# Shaping a minibinder against a TetR family regulator

A tryptophan sits on a helix of our target, a TetR family transcriptional regulator from Cellulomonas. It shares the binding site with a phenylalanine, a pair of arginines and a proline-serine loop. What should a 75-residue minibinder offer them?

The target: MPVPDPPPATGPGRPRATTHRALRDAAMREFATHGYAATSVQRIAEVAGIGRNTFFRYFPSKVALLGDDYAANQEVVARHLRDAPAGGDALDQVVDAVRASIRYDDADREFYRLRLTVLADDPTVPAEWARPLVSGWAELVAAHVLASAADRGPHSRAVAEAVGYGVRGVLSSVMASWADGELDLQEALDLLGATVREMFGASVRGLVDG

The starting binder: SEEEANKFFDKAMDSIFYKLLSKGKSLKDISDEDIKEEIEEFVEENQEEFEEKFSIEELIEEVIEIFENEKEKVR

Modelled complex:
């Protein structure tokens, strides 16, 4: 008689989220230690103490482990920008949207650091899958800034695109400092806002004013 | 070996997942036939690795089951 049974892996709520995080973390440690291509789903499942079929209830593939949270974060940014009041400060709206999309705690630092290392350094990670995981976010920002501009000519497009990639670059830098333990998360997000406004505040105001 | 078969499966899933979802299809619009076609193409492109290590029919069935699980998550 197996009572009490453990909560089902596909059940609603808490146990699934906790197991999801544990599996994600185990996978990143295996990738960083043994290499992406050399680490099988079977091995990840074994290290995590679950069956191979149970793994697939959480993640459809190995590459999905690398993209964990990125799609959700991009949707948060998209929703915040879509819902932002017309006529408000576009750069403030961008900073607010990006801050809202970052929902990590200290338990996530190792995962974040290892994923950065694997994505940057492991040549066996399929490049065509890794690039979209981290890049489409900047395009959402650029589109929002451009929508606030007095005109949409080549100058405005270049500035808006520079803001999009610049904000992503600043975020990447401050989050790396957080993952390394140099900053806490609040400090990192405050630094994001301060740096982005310093770098782009005048440029974005210039676009709005014409 | 079992390890080699698992690594081949993992490579296939990465490729198929990318190809089917990056083409702009929503998950619900991906049919069993779409999956079968991508697996057959992947096996053809990777014939030497595939050989007699496992059944293509079993590979197709397992991949279809995984996509069904993913479809249930969005419902």
């Amino acid at each position: 008689m197996p009572v009490p049974d453990p909560p089902p892996a596909t059940g609603p709520g808490r146990p699934r989220a906790t197991t999801h995080r544990a599996l994600r973390d185990a996978a990143m440690r295996e990738f960083a230690t043994h290499g992406y291509a050399a680490t099988s789903v079977q091995r990840i499942a074994e290290v995590a103490g679950i069956g191979r079929n149970t793994f697939f209830r959480y993640f459809p593939s190995k590459v999905a482990l690398l993209g964990d949270d990125y799609a959700a974060n991009q949707e948060v940014v998209a929703r915040h920008l879509r819902d932002a009041p017309a006529g408000g400060d576009a750069l403030d709206q961008v900073v607010d949207a990006v801050r809202a999309s970052i929902r990590y705690d200290d338990a996530d630092r190792e995962f974040y650091r290892l994923r950065l290392t694997v994505l940057a350094d492991d040549p066996t990670v399929p490049a065509e899958w890794a690039r979209p995981l981290v890049s489409g976010w900047a395009e959402l920002v650029a589109a929002h800034v451009l929508a606030s501009a007095a005109d949409r000519g080549p100058h405005s497009r270049a500035v808006a695109e520079a803001v999009g990639y610049g904000v992503r670059g600043v975020l990447s830098s401050v989050m790396a400092s957080w993952a390394d333990g140099e900053l806490d998360l609040q400090e990192a997000l405050d630094l994001l806002g301060a740096t982005v406004r310093e770098m782009f505040g005048a440029s974005v105001r210039g676009l709005v004013d014409g | 070996s079992e390890e080699e078969a698992n690594k081949f499966f993992d490579k296939a899933m990465d490729s198929i997942f990318y190809k089917l979802l990056s083409k702009g299809k929503s998950l619900k619009d991906i049919s069993d036939e779409d999956i079968k076609e991508e697996i057959e193409e992947f096996v053809e492109e990777n014939q030497e690795e595939f050989e007699e290590k496992f059944s293509i029919e079993e590979l197709i069935e397992e991949v279809i089951e995984i996509f069904e699980n993913e479809k249930e998550k969005v419902r």

Every structure and binding outcome here comes from computation, and none has been measured. Each trial makes one or more swaps in the parent, the best design so far.

## The phenylalanine patch and its neighbours

What happens to predicted affinity when F9H, E62Y and I66Q enter the binder? It falls sharply. In the parent, F9 and I66 both rest on the target's F56, while E62 forms a salt bridge with the target's R52. The variant has no reliable pose. Losing nonpolar cover and a charge pair together is a plausible cause, but we cannot divide the blame.

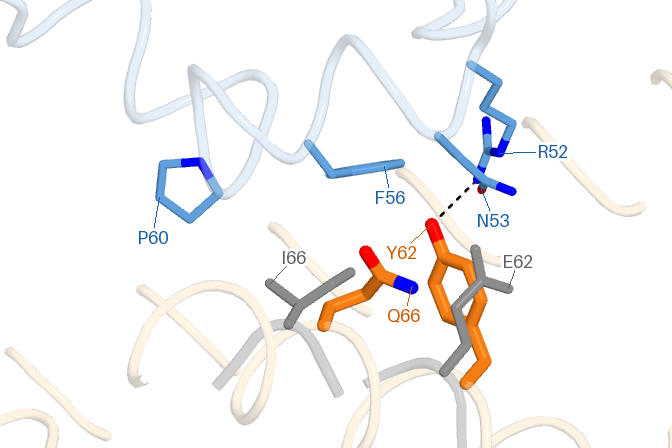
I66Q and E62Y near the target's R52, N53, F56 and P60, with old side chains gray, new ones orange and target residues blue. Only one of the repeated predictions is pictured each time, with dashes for its possible hydrogen bonds; the text follows the consensus of the predictions, so the two can differ.

How would you sum up the effect of N6M, M13R and F17L? Greatly reduced binding, in the model. The binder's N6 and M13 only graze the target, and F17 lies against the target's P60. Arginine at 13 may be hard to fit beside that loop, but with no dependable pose this remains a guess.

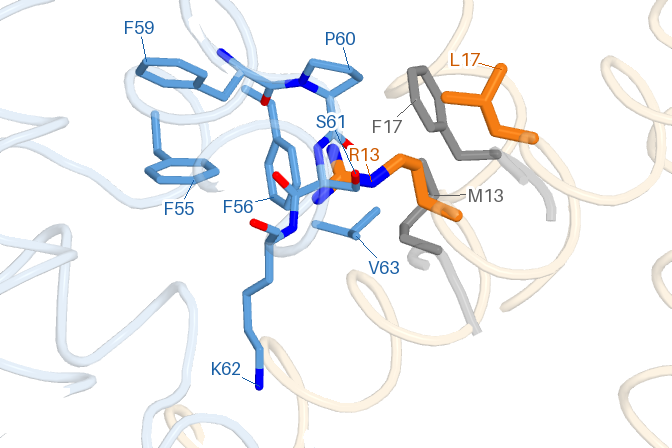
F17L and M13R, laid onto the earlier design's pose, near the target's F56, P60 and S61.

Could we order F9E alone without worrying about losing binding? No, binding is predicted to drop. The new glutamate forms a salt bridge with the target's R52, as does the binder's D10, but the ring that lay against R52 and F56 is gone. Charge pairing apparently cannot make up for that packing.

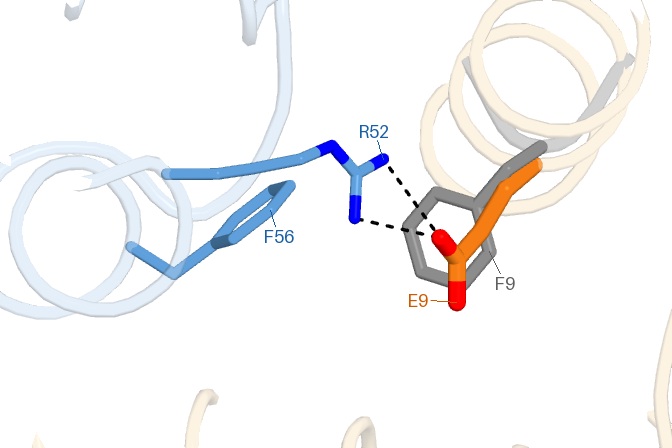
F9E beside the target's R52 and F56.

## Along the first helix

Does binding go down after K7L? No, the prediction goes up. Lysine at this spot on the binder's first helix touches the target's A38, and leucine reaches S40 as well. A branched, uncharged side chain probably fits these small residues more snugly. L7 is carried forward.

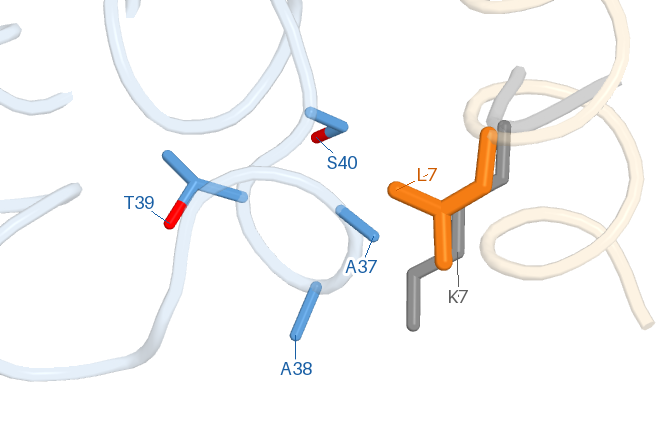
K7L beside the target's A37, A38, T39 and S40.

What do D14W, Y18M and E70P do to computed affinity? It plunges, and no trustworthy pose emerges. The parent's D14 hydrogen-bonds to the target's Y36 and the backbone of K62 and V63, Y18 leans on V63 and W129, and E70 meets P60. Tryptophan may be too bulky for the aspartate's niche, and proline may distort the binder's third helix. Either could contribute.

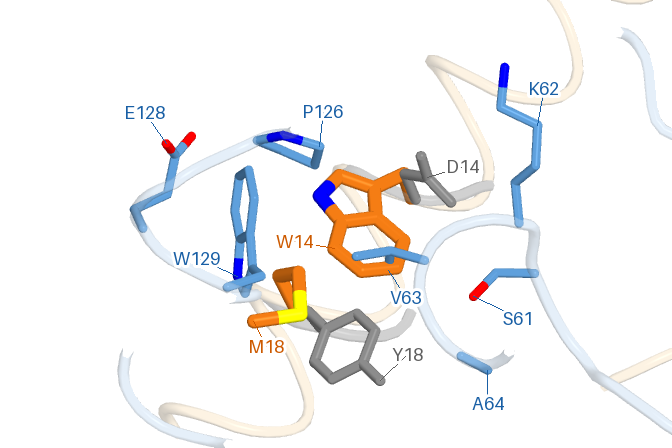
D14W and Y18M, laid onto the earlier design's pose, near the target's K62, V63 and W129.

And how would you describe binding with F17H, Y18I and E70R? Enhanced, according to the model, and the pose shifts. Where phenylalanine lay on the target's P60, H17 hydrogen-bonds to S61 and touches V63 and A64. I18 keeps contact with W129 and trades V63 for P126. R70 stays on P60 and adds hydrogen bonds to the backbone of F56 and R57, which the binder's K73 no longer bonds to.

The new polar contacts may suit this edge of the site, though no swap earns the credit alone. All three join the parent.

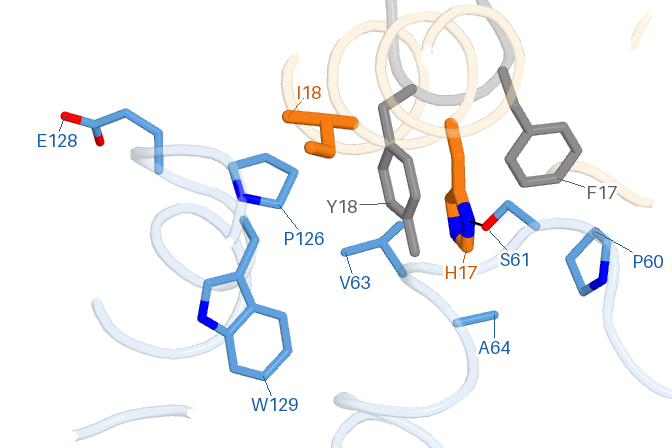
Y18I and F17H near the target's P60, S61, V63, P126 and W129.

## The third helix and the rim of the site

Is it safe to order E48D, R70Y and V74L? Yes, predicted binding holds about steady. Binder positions 48 and 74 have no lasting contact with the target before or after. Tyrosine gives up R70's backbone hydrogen bonds but still covers the target's P60, which suggests those bonds are dispensable. We keep the parent.

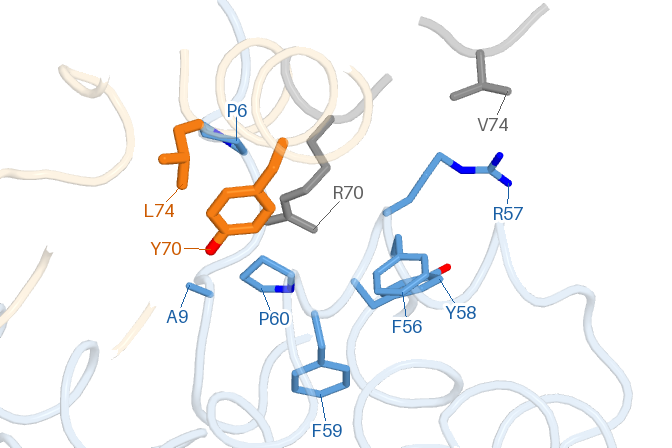
R70Y and V74L near the target's F56, R57, Y58 and P60.

Do L21Q, N69D and K73A weaken binding? No, the model has it strengthening. Neither N69 nor K73 has a steady target contact in the parent. Now D69 forms a salt bridge with the target's R57, and A73 nestles against the same arginine. Position 21 merely brushes the target in both designs. Offering R57 an acid while removing a nearby positive charge is a reasonable explanation, although the swaps are not separated. This variant becomes the parent.

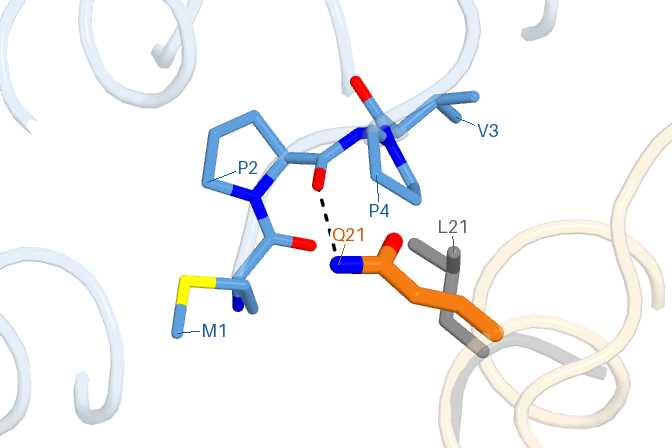
L21Q near the target's M1, P2, V3 and P4, with the old binder laid onto the new pose.

Where does modelled affinity go with D69S, R70K and A73N? It falls. S69 and N73 hardly reach the target's R57, and the salt bridge disappears. K70 keeps the hydrogen bond to the target's F56 backbone and the contact with P60, though it no longer lies against F56. The loosened hold on R57 looks the likeliest cause.

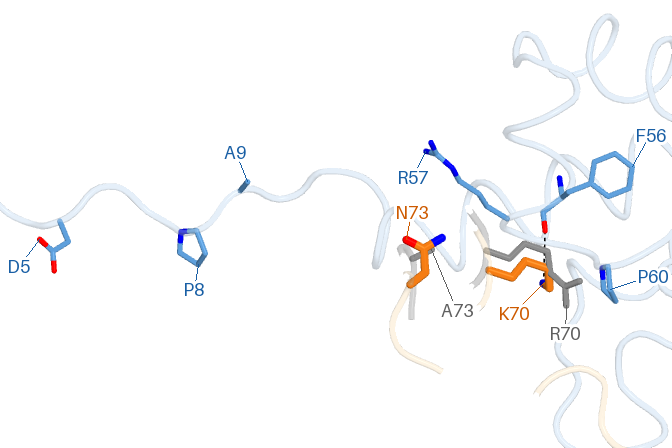
R70K and A73N near the target's F56, R57 and P60.

What is the consequence of combining F9E, I18K and A73L? Much weaker predicted binding, with no settled pose. F9E has already cost us on its own. Here a charge also replaces the isoleucine resting on the target's V63 and W129, and a larger side chain replaces the alanine against R57. Either might deepen the loss.

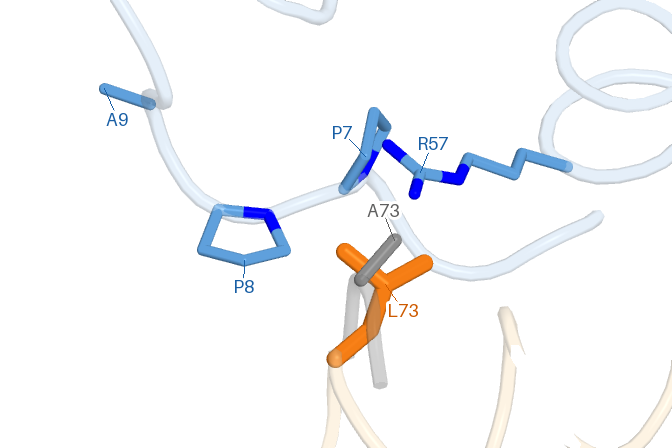
A73L near the target's P7, P8, A9 and R57.

Can we expect to keep binding with Q21K, I35T and R70Y? Yes, the prediction is about level. K21 reaches the target's W129, whereas glutamine only skimmed P2. Position 35, on the binder's second helix, stays clear of the interface. Y70 again keeps P60 while letting go of F56. Gains and losses may cancel, and the parent stays.

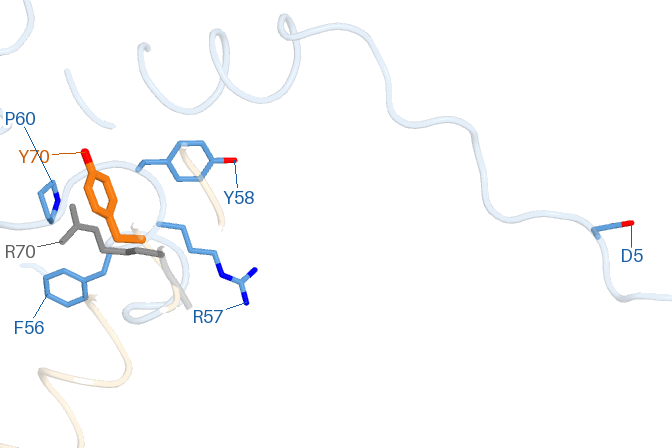
R70Y near the target's F56, R57, Y58 and P60.

## From the loop to the tryptophan

Does binding decline after E3H, D14S and V74M? No, it stays roughly level in the model. Serine loses D14's hydrogen bonds to the target's Y36, S61 and K62, but keeps the one to the V63 backbone and touches W129. H3 bonds to the backbone of the target's A38, which glutamate scarcely reached, and M74 makes no lasting contact. A small polar residue may be enough at 14, or H3 may be compensating. The parent is unchanged.

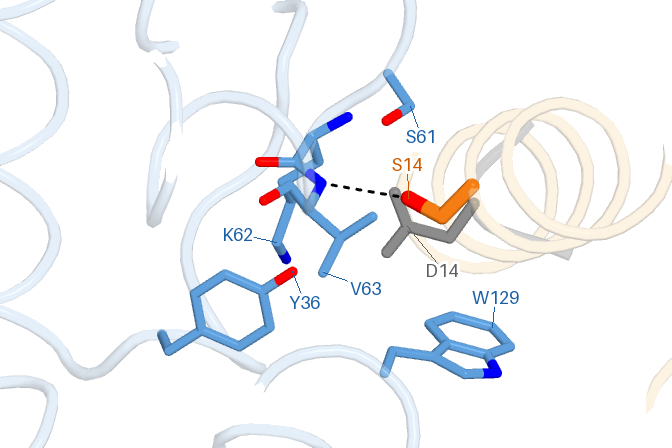
D14S among the target's Y36, S61, K62, V63 and W129.

What becomes of predicted affinity with F9W, I18N and A73F? It drops. W9 still lies on the target's R52 and F56, and F73 extends alanine's contact with R57 to R16 and Y58. Asparagine at 18, however, loses W129 and only grazes V63, while the binder's D14 loses its bonds to Y36 and S61. Weaker packing at 18 may be responsible, although the larger rings could also fit poorly.

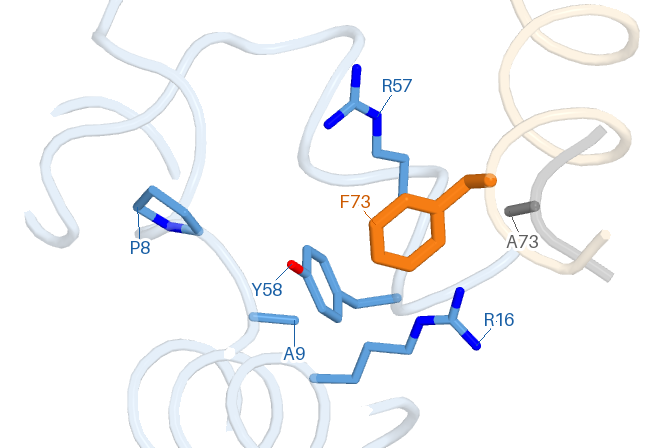
A73F near the target's R16, R57 and Y58.

How would you sum up S15T? Essentially unaltered binding, as computed. In this parent's pose, neither serine nor threonine holds a steady target contact, so the extra methyl group has little to work with. The bond from the binder's D14 to the target's S61 vanishes without evident cost. We stay with serine.

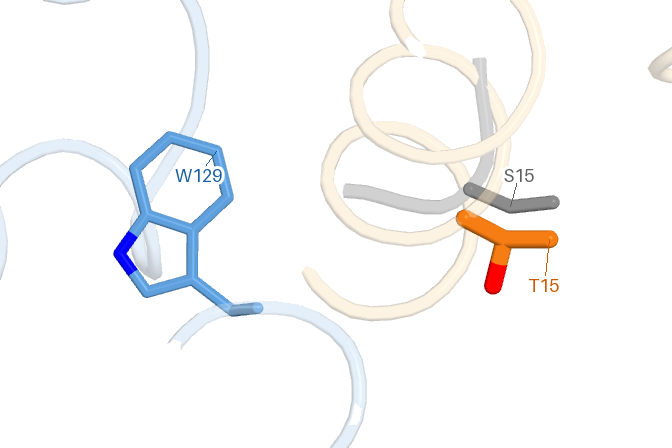
S15T near the target's W129.

## Across the two contact helices

Could we order I66E without concern for binding? No, it is predicted to fall steeply. Isoleucine, on the binder's third helix, fits against the target's N53 and F56. Glutamate keeps only F56, and the salt bridge between the binder's D69 and the target's R57 is lost too. Pressing a carboxylate against an aromatic ring probably costs it favorable contact with water. The earlier variant with glutamine here also fits a preference for a nonpolar side chain.

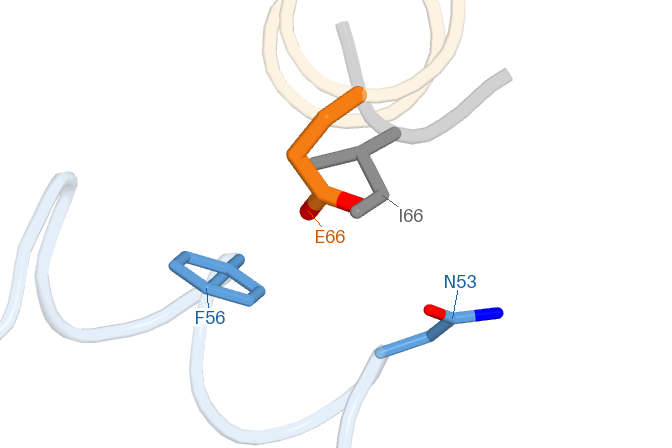
I66E beside the target's N53 and F56.

Is binding lower after D10S, Q21F and R70Y? No, the prediction stays about where it was. S10 keeps the aspartate's hydrogen bond to the target's V41 backbone, and its packing moves from S40 and V41 to K62. F21 spreads over W129, P132 and L133, far more than glutamine touched, while Y70 keeps P60 and loses F56. The broader contact at 21 brings no net gain in this combination, so the parent stands.

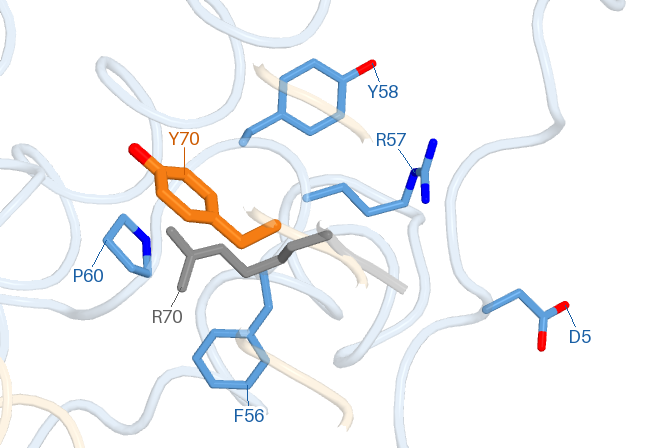
R70Y near the target's F56, R57, Y58 and P60.

## What this target wants

The best design carries K7L, F17H, Y18I, L21Q, N69D, E70R and K73A. Its predicted binding is far better than that of the start, and its interface is modelled with confidence.

Its sequence: SEEEANLFFDKAMDSIHIKLQSKGKSLKDISDEDIKEEIEEFVEENQEEFEEKFSIEELIEEVIEIFEDRKEAVR

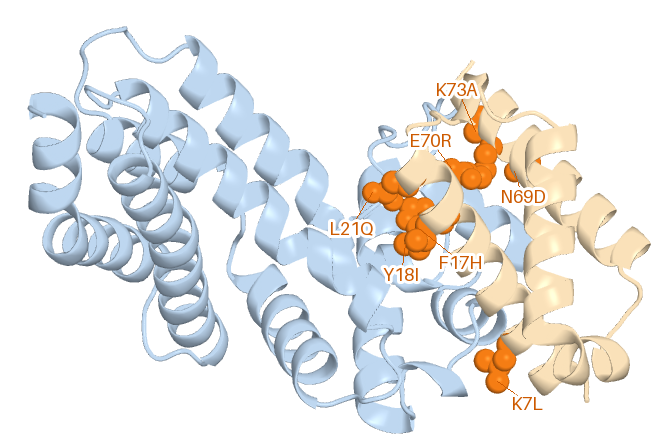
The whole final complex, with the target pale blue, the binder pale orange and side chains that differ from the start as orange spheres.

The predictions favor nonpolar cover for the target's F56, supplied by the binder's F9 and I66 with M13 alongside. They also favor leucine at 7 against A38 and S40. These preferences at 7, 9 and 66 have the clearest support, since each position is tested alone.

On evidence from combined swaps, the predictions favor acids at binder positions 62 and 69, facing the target's R52 and R57, with a small alanine at 73. They favor histidine at 17 by the P60–S61 loop and isoleucine at 18 against V63 and W129. Binder positions 10 and 14 appear to want small hydrogen-bonding side chains for the target's backbone at V41 and V63. Position 70 accepts arginine or tyrosine over P60, and 21 seems tolerant.

Above all, the predictions argue against glutamate at 9 or 66, even when it buys a salt bridge, as it does at 9. Less certainly, they warn against bulk at 14, lysine or asparagine at 18, proline at 70, and giving up the acid that faces the target's R57.